A tryptophan on one of the target's helices offered its broad indole ring to the starting nanobody, with lysines, glutamines and aliphatic residues nearby. The target was the dual adapter for phosphotyrosine and 3-phosphotyrosine and 3-phosphoinositide (DAPP1), or possibly one domain of it.

Target sequence: FWASLGAFLFQLGTKEGYLTKQGGLVKTWKTRWFTLHRNELKYFKDQMSPEPIRILDLTECSAVQFDYSQERVNCFCLVFPFRTFYLCAKTGVEADEWIKILRWKLSQIRKQLDQREGTIRSRSFIFK

Starting nanobody (VHH): EVQLQASGGGFVQPGGSLRLSCAASGATSDFSVSGWFRQAPGKEREFVSAILSFLPSSHYYADSVKGRFTISRDNSKNTVYLQMNSLRAEDTATYYCAWIPLDDIYSLPIYWGQGTQVTVSS

Predicted starting complex, target first:
């Protein structure tokens, strides 16, 4: 039972696929292969690339938002303290699914942080 | 109160097909998993397939059923289906539907339906 459940839980909340991303220095649009595992969003030159161009730590991401400011459709953005990433999916369904799973990840991260803040506050009280 | 009603089991020959249904009531969460587990005689209950309520394209399958089983969901009826094709003797088991709220993945309560028997024999 636990081995089978563990295999399912390992797969839970994973997603991968191509998204078109705005570049950092040169604001051109590049198609990248994205993978989501645990709290890491990685992107690669393509699906066959062995090393990611970048690994994004979702614990640093504050928001996932629809982006209607681009001349491209099906766009959303990921807000980080150091940079906002602008992404566009091929279809509206894909964009919606990416937004939903990323927002769900952020909600789980926030819930865990709130629990840790509560625990720290309780421990502080005890050591006073 | 969460209640799950599983149905659609039966007796079928190898290579045959069956469709299981699981109707849920009281399963209220914006983020949840609906899925199927099975338990053969003398074995532990094992994962079969699952679908996320908020990502209908996110389908999960045990390796042993990939390509043969298909999970789907009718949101209007709050019902999950398992289409089982190319059935084999090793698929013989009691099939349980499950609902798992994902509000806190560190707690992960599992709500079980009653089992429905699937028997694959010549």
């Amino acid at each position: 039972f636990w081995a089978s459940l563990g295999a399912f839980l390992f797969q839970l909340g994973t997603k991968e696929g191509y998204l078109t991303k705005q570049g950092g220095l040169v604001k051109t649009w590049k198609t990248r292969w994205f993978t989501l595992h645990r709290n890491e969003l990685k992107y690669f030159k393509d699906q066959m690339s062995p090393e990611p161009i970048r690994i994004l730590d979702l614990t640093e991401c504050s928001a996932v938002q629809f982006d209607y400011s681009q001349e491209r459709v099906n766009c959303f953005c990921l807000v980080f303290p150091f940079r906002t990433f602008y992404l566009c999916a091929k279809t509206g369904v894909e964009a919606d699914e990416w937004i939903k799973i990323l927002r769900w990840k952020l909600s789980q991260i926030r819930k865990q942080l709130d629990q840790r803040e509560g625990t720290i506050r309780s421990r502080s009280f005890i050591f006073k | 109160e969460v209640q799950l009603q599983a149905s659609g089991g039966g007796f079928v020959q190898p290579g045959g097909s069956l469709r299981l249904s699981c109707a849920a009531s009281g399963a209220t969460s914006d983020f949840s998993v609906s899925g199927w587990f099975r338990q053969a005689p003398g074995k532990e209950r094992e994962f079969v397939s699952a679908i996320l309520s908020f990502l209908p394209s996110s389908h999960y399958y045990a390796d042993s059923v990939k390509g043969r089983f298909t999970i789907s969901r009718d949101n209007s009826k709050n019902t999950v289906y398992l289409q089982m094709n190319s059935l084999r003797a090793e698929d013989t088991a009691t099939y349980y539907c499950a609902w798992i709220p994902l509000d806190d993945i560190y707690s992960l309560p599992i709500y079980w339906g009653q089992g429905t028997q699937v028997t694959v024999s010549s």

All structures and binding effects described here were computed, not measured. Residues were numbered sequentially along each chain, without an antibody numbering scheme.

That tryptophan, Trp104, initially contacted all three of the binder's CDRs, through Phe31, Phe54, Leu102 and Ile105. The binder's framework lay against the target's N-terminal Phe1 and the helix bearing Leu5 and Phe8. Each design was made from, and compared with, the best one so far, called the template.

Predicted affinity for the D104N variant stayed about the same. The binder's Asp104, in CDR3, had packed against the target's Lys111 and hydrogen-bonded to Gln115. The neutral asparagine kept the packing but lost the bond, suggesting that neither the bond nor the charge mattered much. The starting design remained the template.

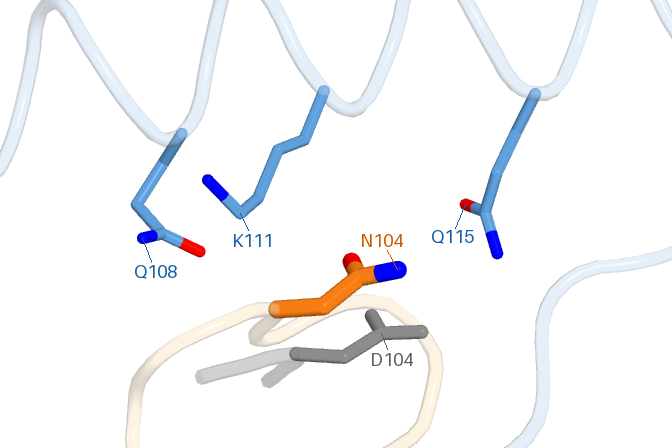
D104N near the target's Gln108, Lys111 and Gln115, with the old side chain in gray, the new one in orange and target residues in blue. Each close-up shows one of several predicted models, with close polar atoms joined by dashes; the description keeps to bonds found in a majority of the models.

With F54N, the binder was expected to bind about as tightly. Phe54 in CDR2 had rested on the target's Lys100, Ile101 and Trp104, whereas asparagine only grazed Lys100. The binder's Leu55 picked up contact with Lys100, perhaps compensating, while its Arg45 lost a backbone hydrogen bond to the target's Phe1. The mutation was not kept.

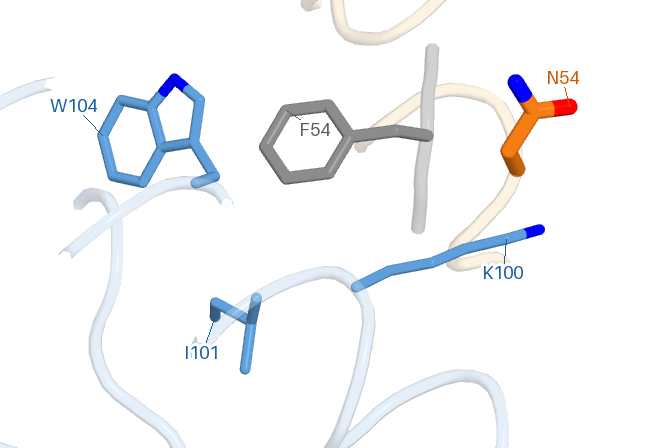
F54N beside the target's Lys100, Ile101 and Trp104.

After L102E, the complex was predicted to form more readily, and this design became the template. In CDR3, glutamate gave up leucine's packing on the target's Leu12 and Trp104 but kept the backbone hydrogen bond to Gln108. The pose shifted: the binder's Val33, Phe37 and Tyr60 gained contact with the target's Leu12, Phe8 and Gly13, respectively. Meanwhile the binder's Phe31 left Trp104, Phe47 stopped packing on Ser4, and Arg45 lost its bond to Phe1. Since glutamate added no contact of its own, the benefit probably came from this reseating.

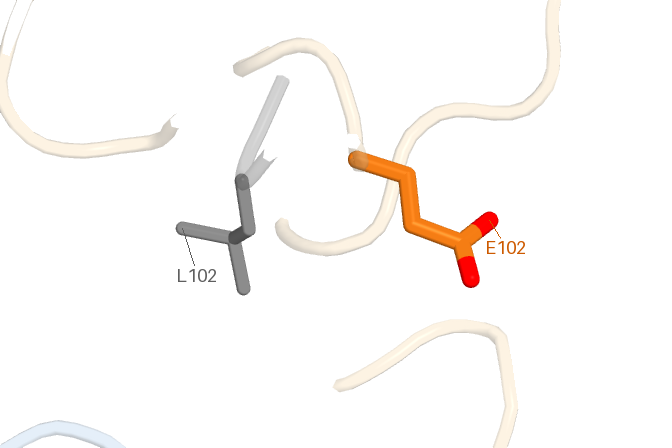
L102E, with the old binder superimposed on the new pose and no target residue close enough to draw.

The binder with F54R fell far below the template in predicted binding and was discarded. Phe54 had been lying against the target's Lys100 and Trp104, but the arginine variant could not be placed reliably. A positive charge beside Lys100 may have been unfavorable, though there were no dependable contacts to confirm this.

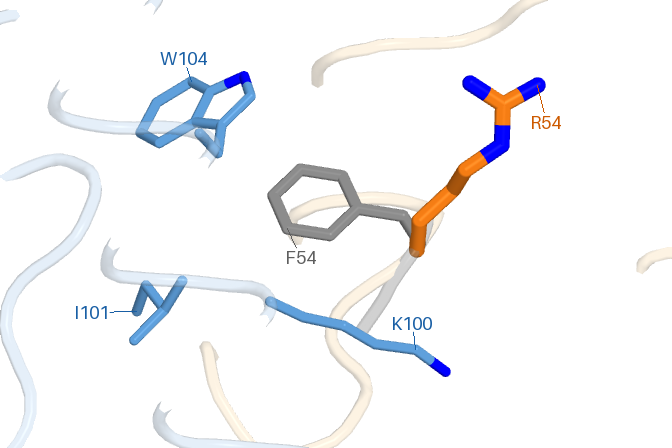
F54R superimposed on the earlier design's pose, near the target's Lys100, Ile101 and Trp104.

Predicted affinity for the F31W variant was essentially unchanged. Phe31 in CDR1 had no consistent target contact in this template, and the larger indole only brushed the target's Trp104. The extra aromatic surface apparently buried too little to help, and phenylalanine stayed.

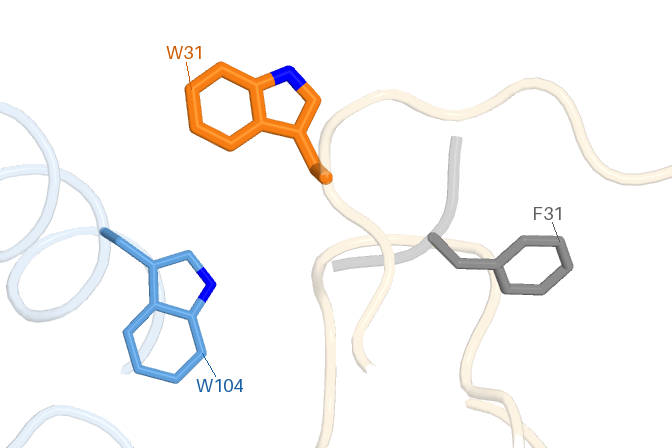
F31W near the target's Trp104, with the old binder superimposed on the new pose.

With D30E, the binder was expected to hold the target about as tightly as before. Neither aspartate nor the longer glutamate at this CDR1 position made lasting contact with the target. The template was left as it was.

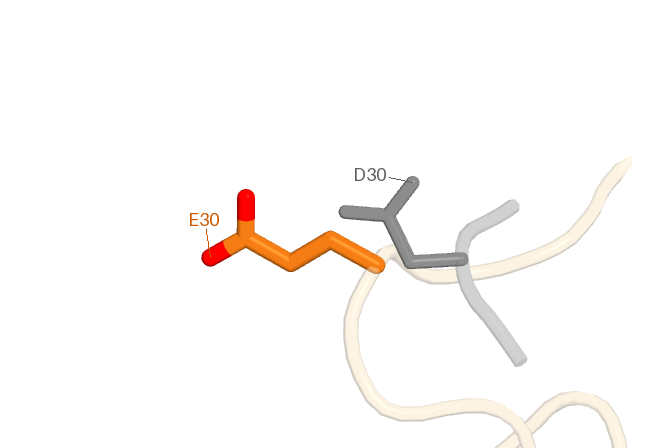
D30E, with no target residue close enough to draw.

After F54Y, the complex was predicted to form far less readily, and the mutation was dropped. Tyrosine added only a hydroxyl to the CDR2 ring that packed on the target's Lys100 and Trp104, yet no trustworthy pose emerged. Together with F54R, this suggested that the template tolerated long, polar-tipped side chains poorly here. The smaller asparagine had been accepted, but before L102E shifted the pose, so the change of template could also have mattered.

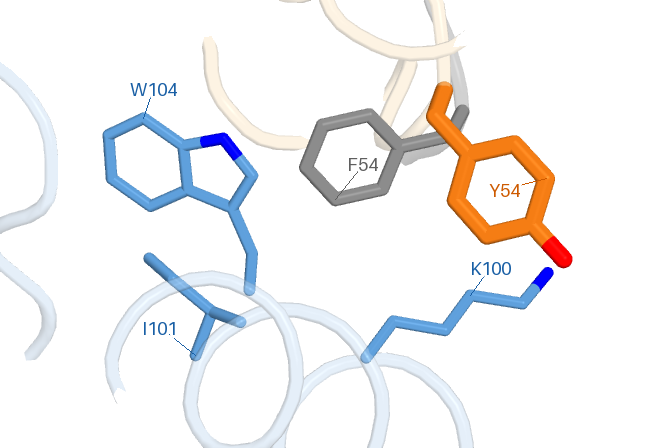
F54Y beside the target's Lys100, Ile101 and Trp104.

The binder with I100L roughly matched the template in predicted binding and was not adopted. Both isomers at this CDR3 position packed against the target's Phe8, and the binder's Tyr106 gained contact with Leu9. The aromatic ring seemed to accept either aliphatic shape.

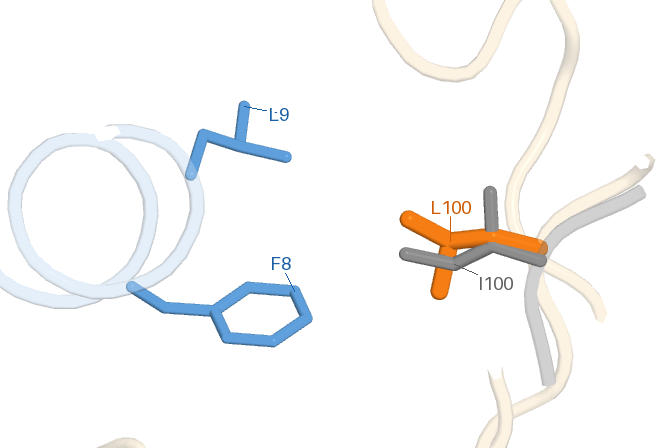
I100L near the target's Phe8 and Leu9.

Predicted affinity for the I105W variant went down. Ile105 in CDR3 had packed against the target's Leu12, Trp104 and Gln108, with a backbone hydrogen bond to Gln108. Tryptophan still reached Leu12 and Trp104 but lost Gln108 entirely, and the binder's Ser107 lost its hydrogen bond to Gln115. The bulky ring probably pushed the loop away from these polar partners, and isoleucine was retained.

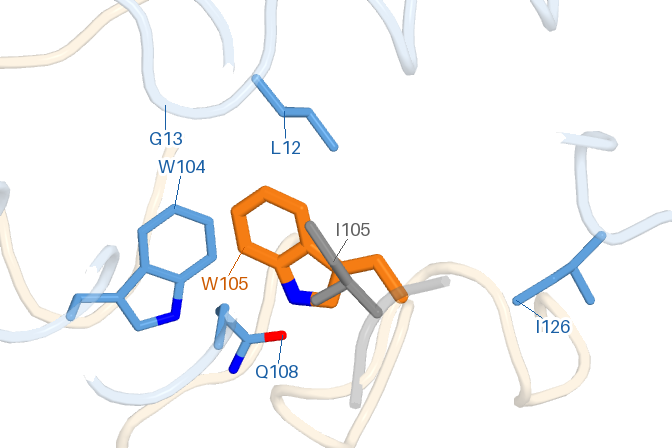
I105W among the target's Leu12, Gly13, Trp104, Gln108 and Ile126.

With D104E, the binder was expected to bind with much the same strength. The longer CDR3 side chain kept the charge but lost both the packing on the target's Lys111 and the hydrogen bond to Gln115. As with D104N, these contacts appeared dispensable. The template did not change.

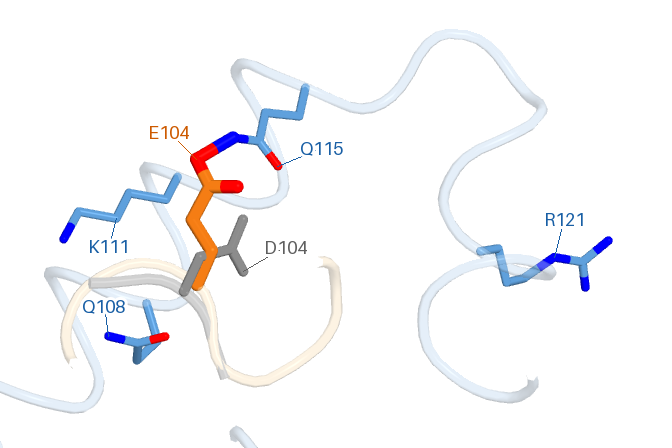
D104E near the target's Gln108, Lys111, Gln115 and Arg121.

After L108F, the complex was predicted to form about as readily. Leu108 in CDR3 had no persistent target contact in this template, while phenylalanine reached the target's Leu5. That hydrophobic contact brought no clear advantage, and the mutation was set aside.

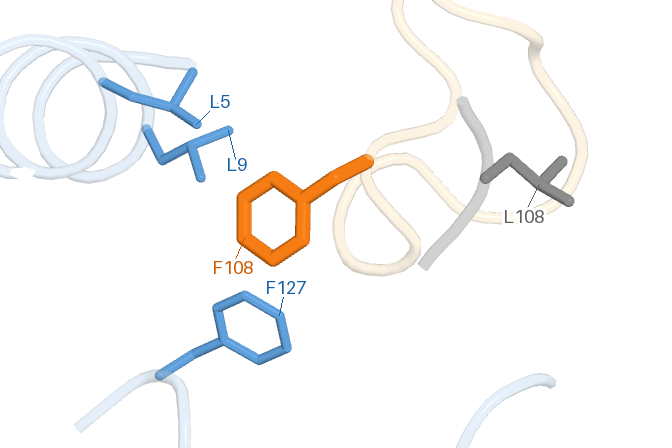
L108F near the target's Leu5, Leu9 and Phe127, with the old binder superimposed on the new pose.

The binder with L108A was predicted to outbind the template, and replaced it. Where leucine had been disengaged, Ala108 made a backbone hydrogen bond to the target's Arg123, as did the binder's Ile105. At the binder's N-terminus, Val2 gained a backbone hydrogen bond to the target's Lys128, and Leu4 packed against it. A small side chain may have let the target's C-terminal segment approach the binder's main chain more closely than leucine or phenylalanine allowed.

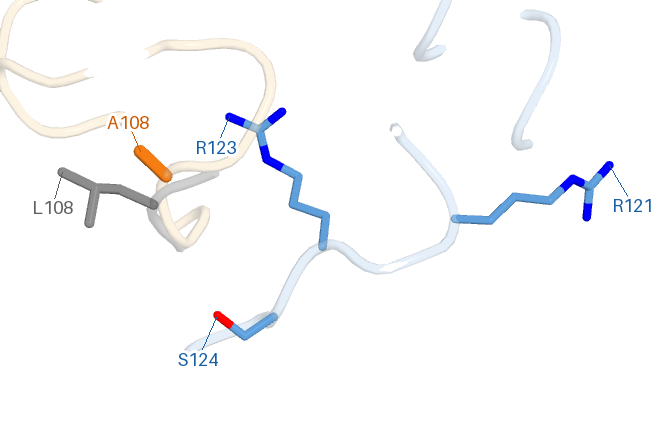
L108A beside the target's Arg121, Arg123 and Ser124.

Predicted affinity for the A50W variant fell. Ala50 in CDR2 had touched only the target's Phe8, whereas tryptophan spread across Leu5, Phe8, Leu9 and Leu12. The binder also gained contacts from Leu52 to Leu12, Ile100 to Leu9 and Asp104 to Gln115. However, its Phe37 left Phe8, and its Val2 and Leu4 both released Lys128. The indole may have acted as a wedge, adding local packing at the expense of the wider fit. Alanine stayed.

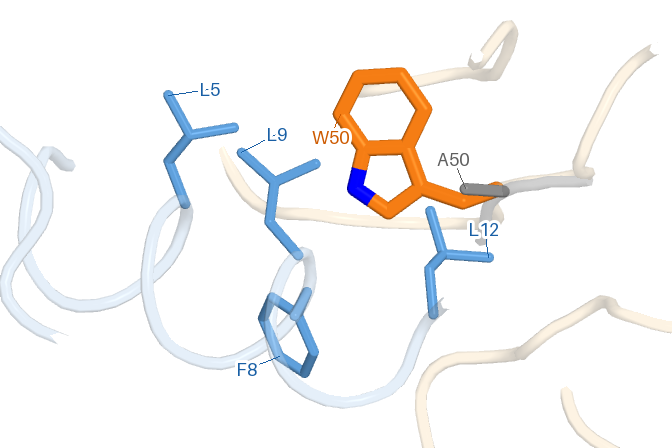
A50W against the target's Leu5, Phe8, Leu9 and Leu12.

With D30E, now on the L102E+L108A template, the binder was expected to bind more tightly, and the mutation was carried forward. Position 30 still made no consistent target contact. The binder's neighboring Phe31 returned to the target's Trp104, and its Asp103 gained a hydrogen bond to Gln108 and a backbone one to Lys111. Its Tyr106 lost contact with the target's Leu9, Phe10 and Arg123. The same mutation had been neutral earlier, so the effect seemed indirect and dependent on the template, and the contacts did not reveal its cause.

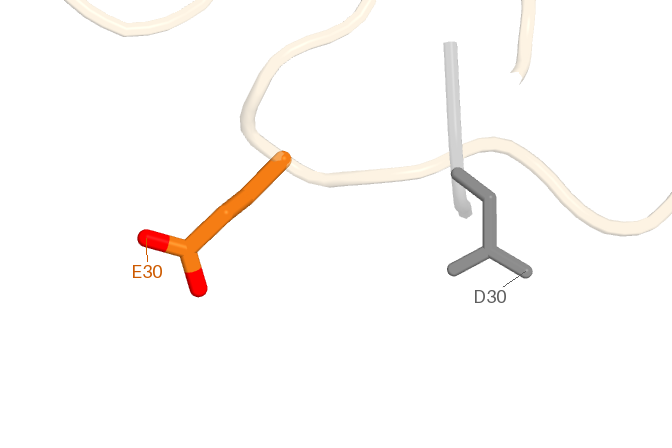
D30E, with the old binder superimposed on the new pose and no target residue near enough to draw.

After Y111D, the complex was predicted to form much less readily, so tyrosine was kept. Tyr111, at the end of CDR3, had packed against the target's Ile126 and Lys128, while aspartate held neither. The binder's Glu1 salt bridge and Val2 backbone hydrogen bond to Lys128 also disappeared, as did Phe31's contact with Trp104. The ring probably supported the target's C-terminal segment in a way that a short carboxylate could not, even beside a lysine.

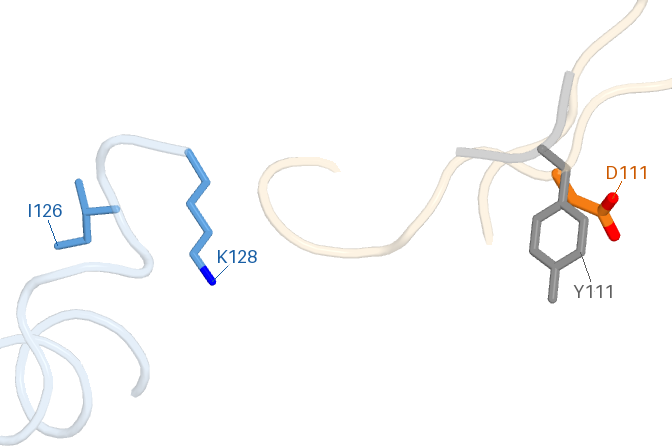
Y111D near the target's Ile126 and Lys128.

The binder with L55K greatly underperformed the template in predicted binding and was rejected. Leu55 in CDR2 had packed against the target's Glu97 and Ile101. Lysine might in principle have paired with Glu97, but the variant had no credible pose. Losing a branched hydrophobic side chain against Ile101, or adding positive charge near the target's Lys100, could have been responsible.

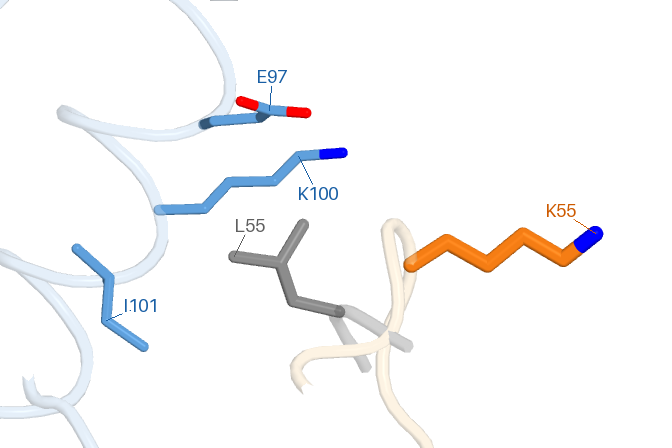
L55K near the target's Glu97, Lys100 and Ile101.

Predicted affinity for the I105Q variant dropped, and the template stood. Glutamine lost the CDR3 isoleucine's packing on the target's Leu12, Trp104 and Gln108 and its backbone hydrogen bonds to Gln108 and Arg123, making a backbone bond to Gln115 instead. The pose shifted. The binder's Val33 moved from Phe8 to Trp104, Phe31 left Trp104, and Phe37 left Leu5. A new salt bridge from the binder's Glu102 to Lys111 and new packing of its Tyr106 on Leu5 did not compensate. Taken with I105W, this suggested a site suited to a compact nonpolar side chain.

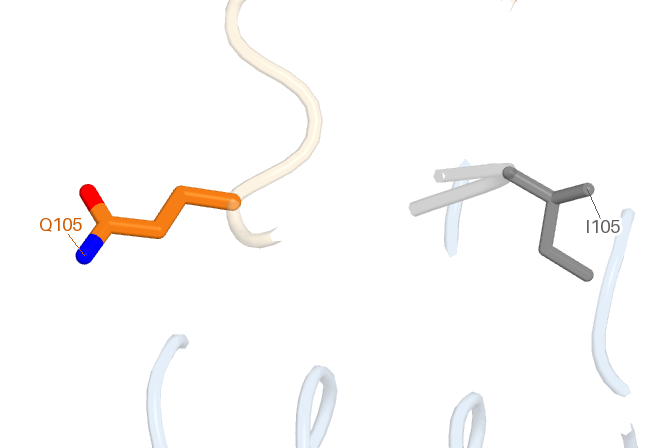
I105Q, with the old binder superimposed on the new pose and no target residue within drawing range.

The best design overall was D30E+L102E+L108A. It was predicted to bind far better than the starting nanobody, although its modelled interface was only moderately confident.

Final sequence: EVQLQASGGGFVQPGGSLRLSCAASGATSEFSVSGWFRQAPGKEREFVSAILSFLPSSHYYADSVKGRFTISRDNSKNTVYLQMNSLRAEDTATYYCAWIPEDDIYSAPIYWGQGTQVTVSS

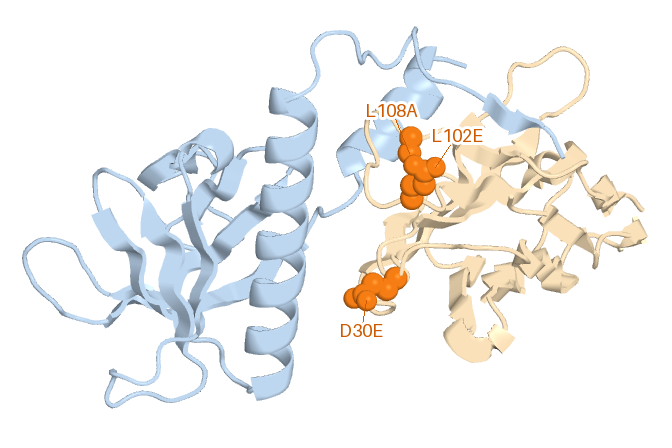
The final complex, with the target in pale blue, the binder in pale orange and the D30E, L102E and L108A side chains as orange spheres.

The predictions favored a binder that covered the target's helical surfaces while also holding its C-terminal segment. Around the target's Trp104, they favored a compact aliphatic Ile105 bridging to Leu12 and Gln108, a nonpolar Leu55 against Ile101 and, in the shifted pose, Phe54 against Lys100 and Trp104. The target's Phe8 was cradled by the binder's Val33, Phe37, Phe47, a small Ala50 and an aliphatic residue at position 100. Along the target's Arg123 to Lys128, the preferred arrangement had a small Ala108, an aromatic Tyr111, and backbone pairing by the binder's Ile110 and Trp112. Glutamate was favored at binder positions 102 and, in the later template, 30, apparently through indirect effects, while positions 31 and 104 tolerated the changes tried.

The predictions argued against tryptophan at binder positions 50 and 105, glutamine at 105, arginine or tyrosine at 54, lysine at 55 and aspartate at 111. Neither extra bulk nor a seemingly complementary charge was favored where it disturbed the packing and backbone hydrogen bonds already in place.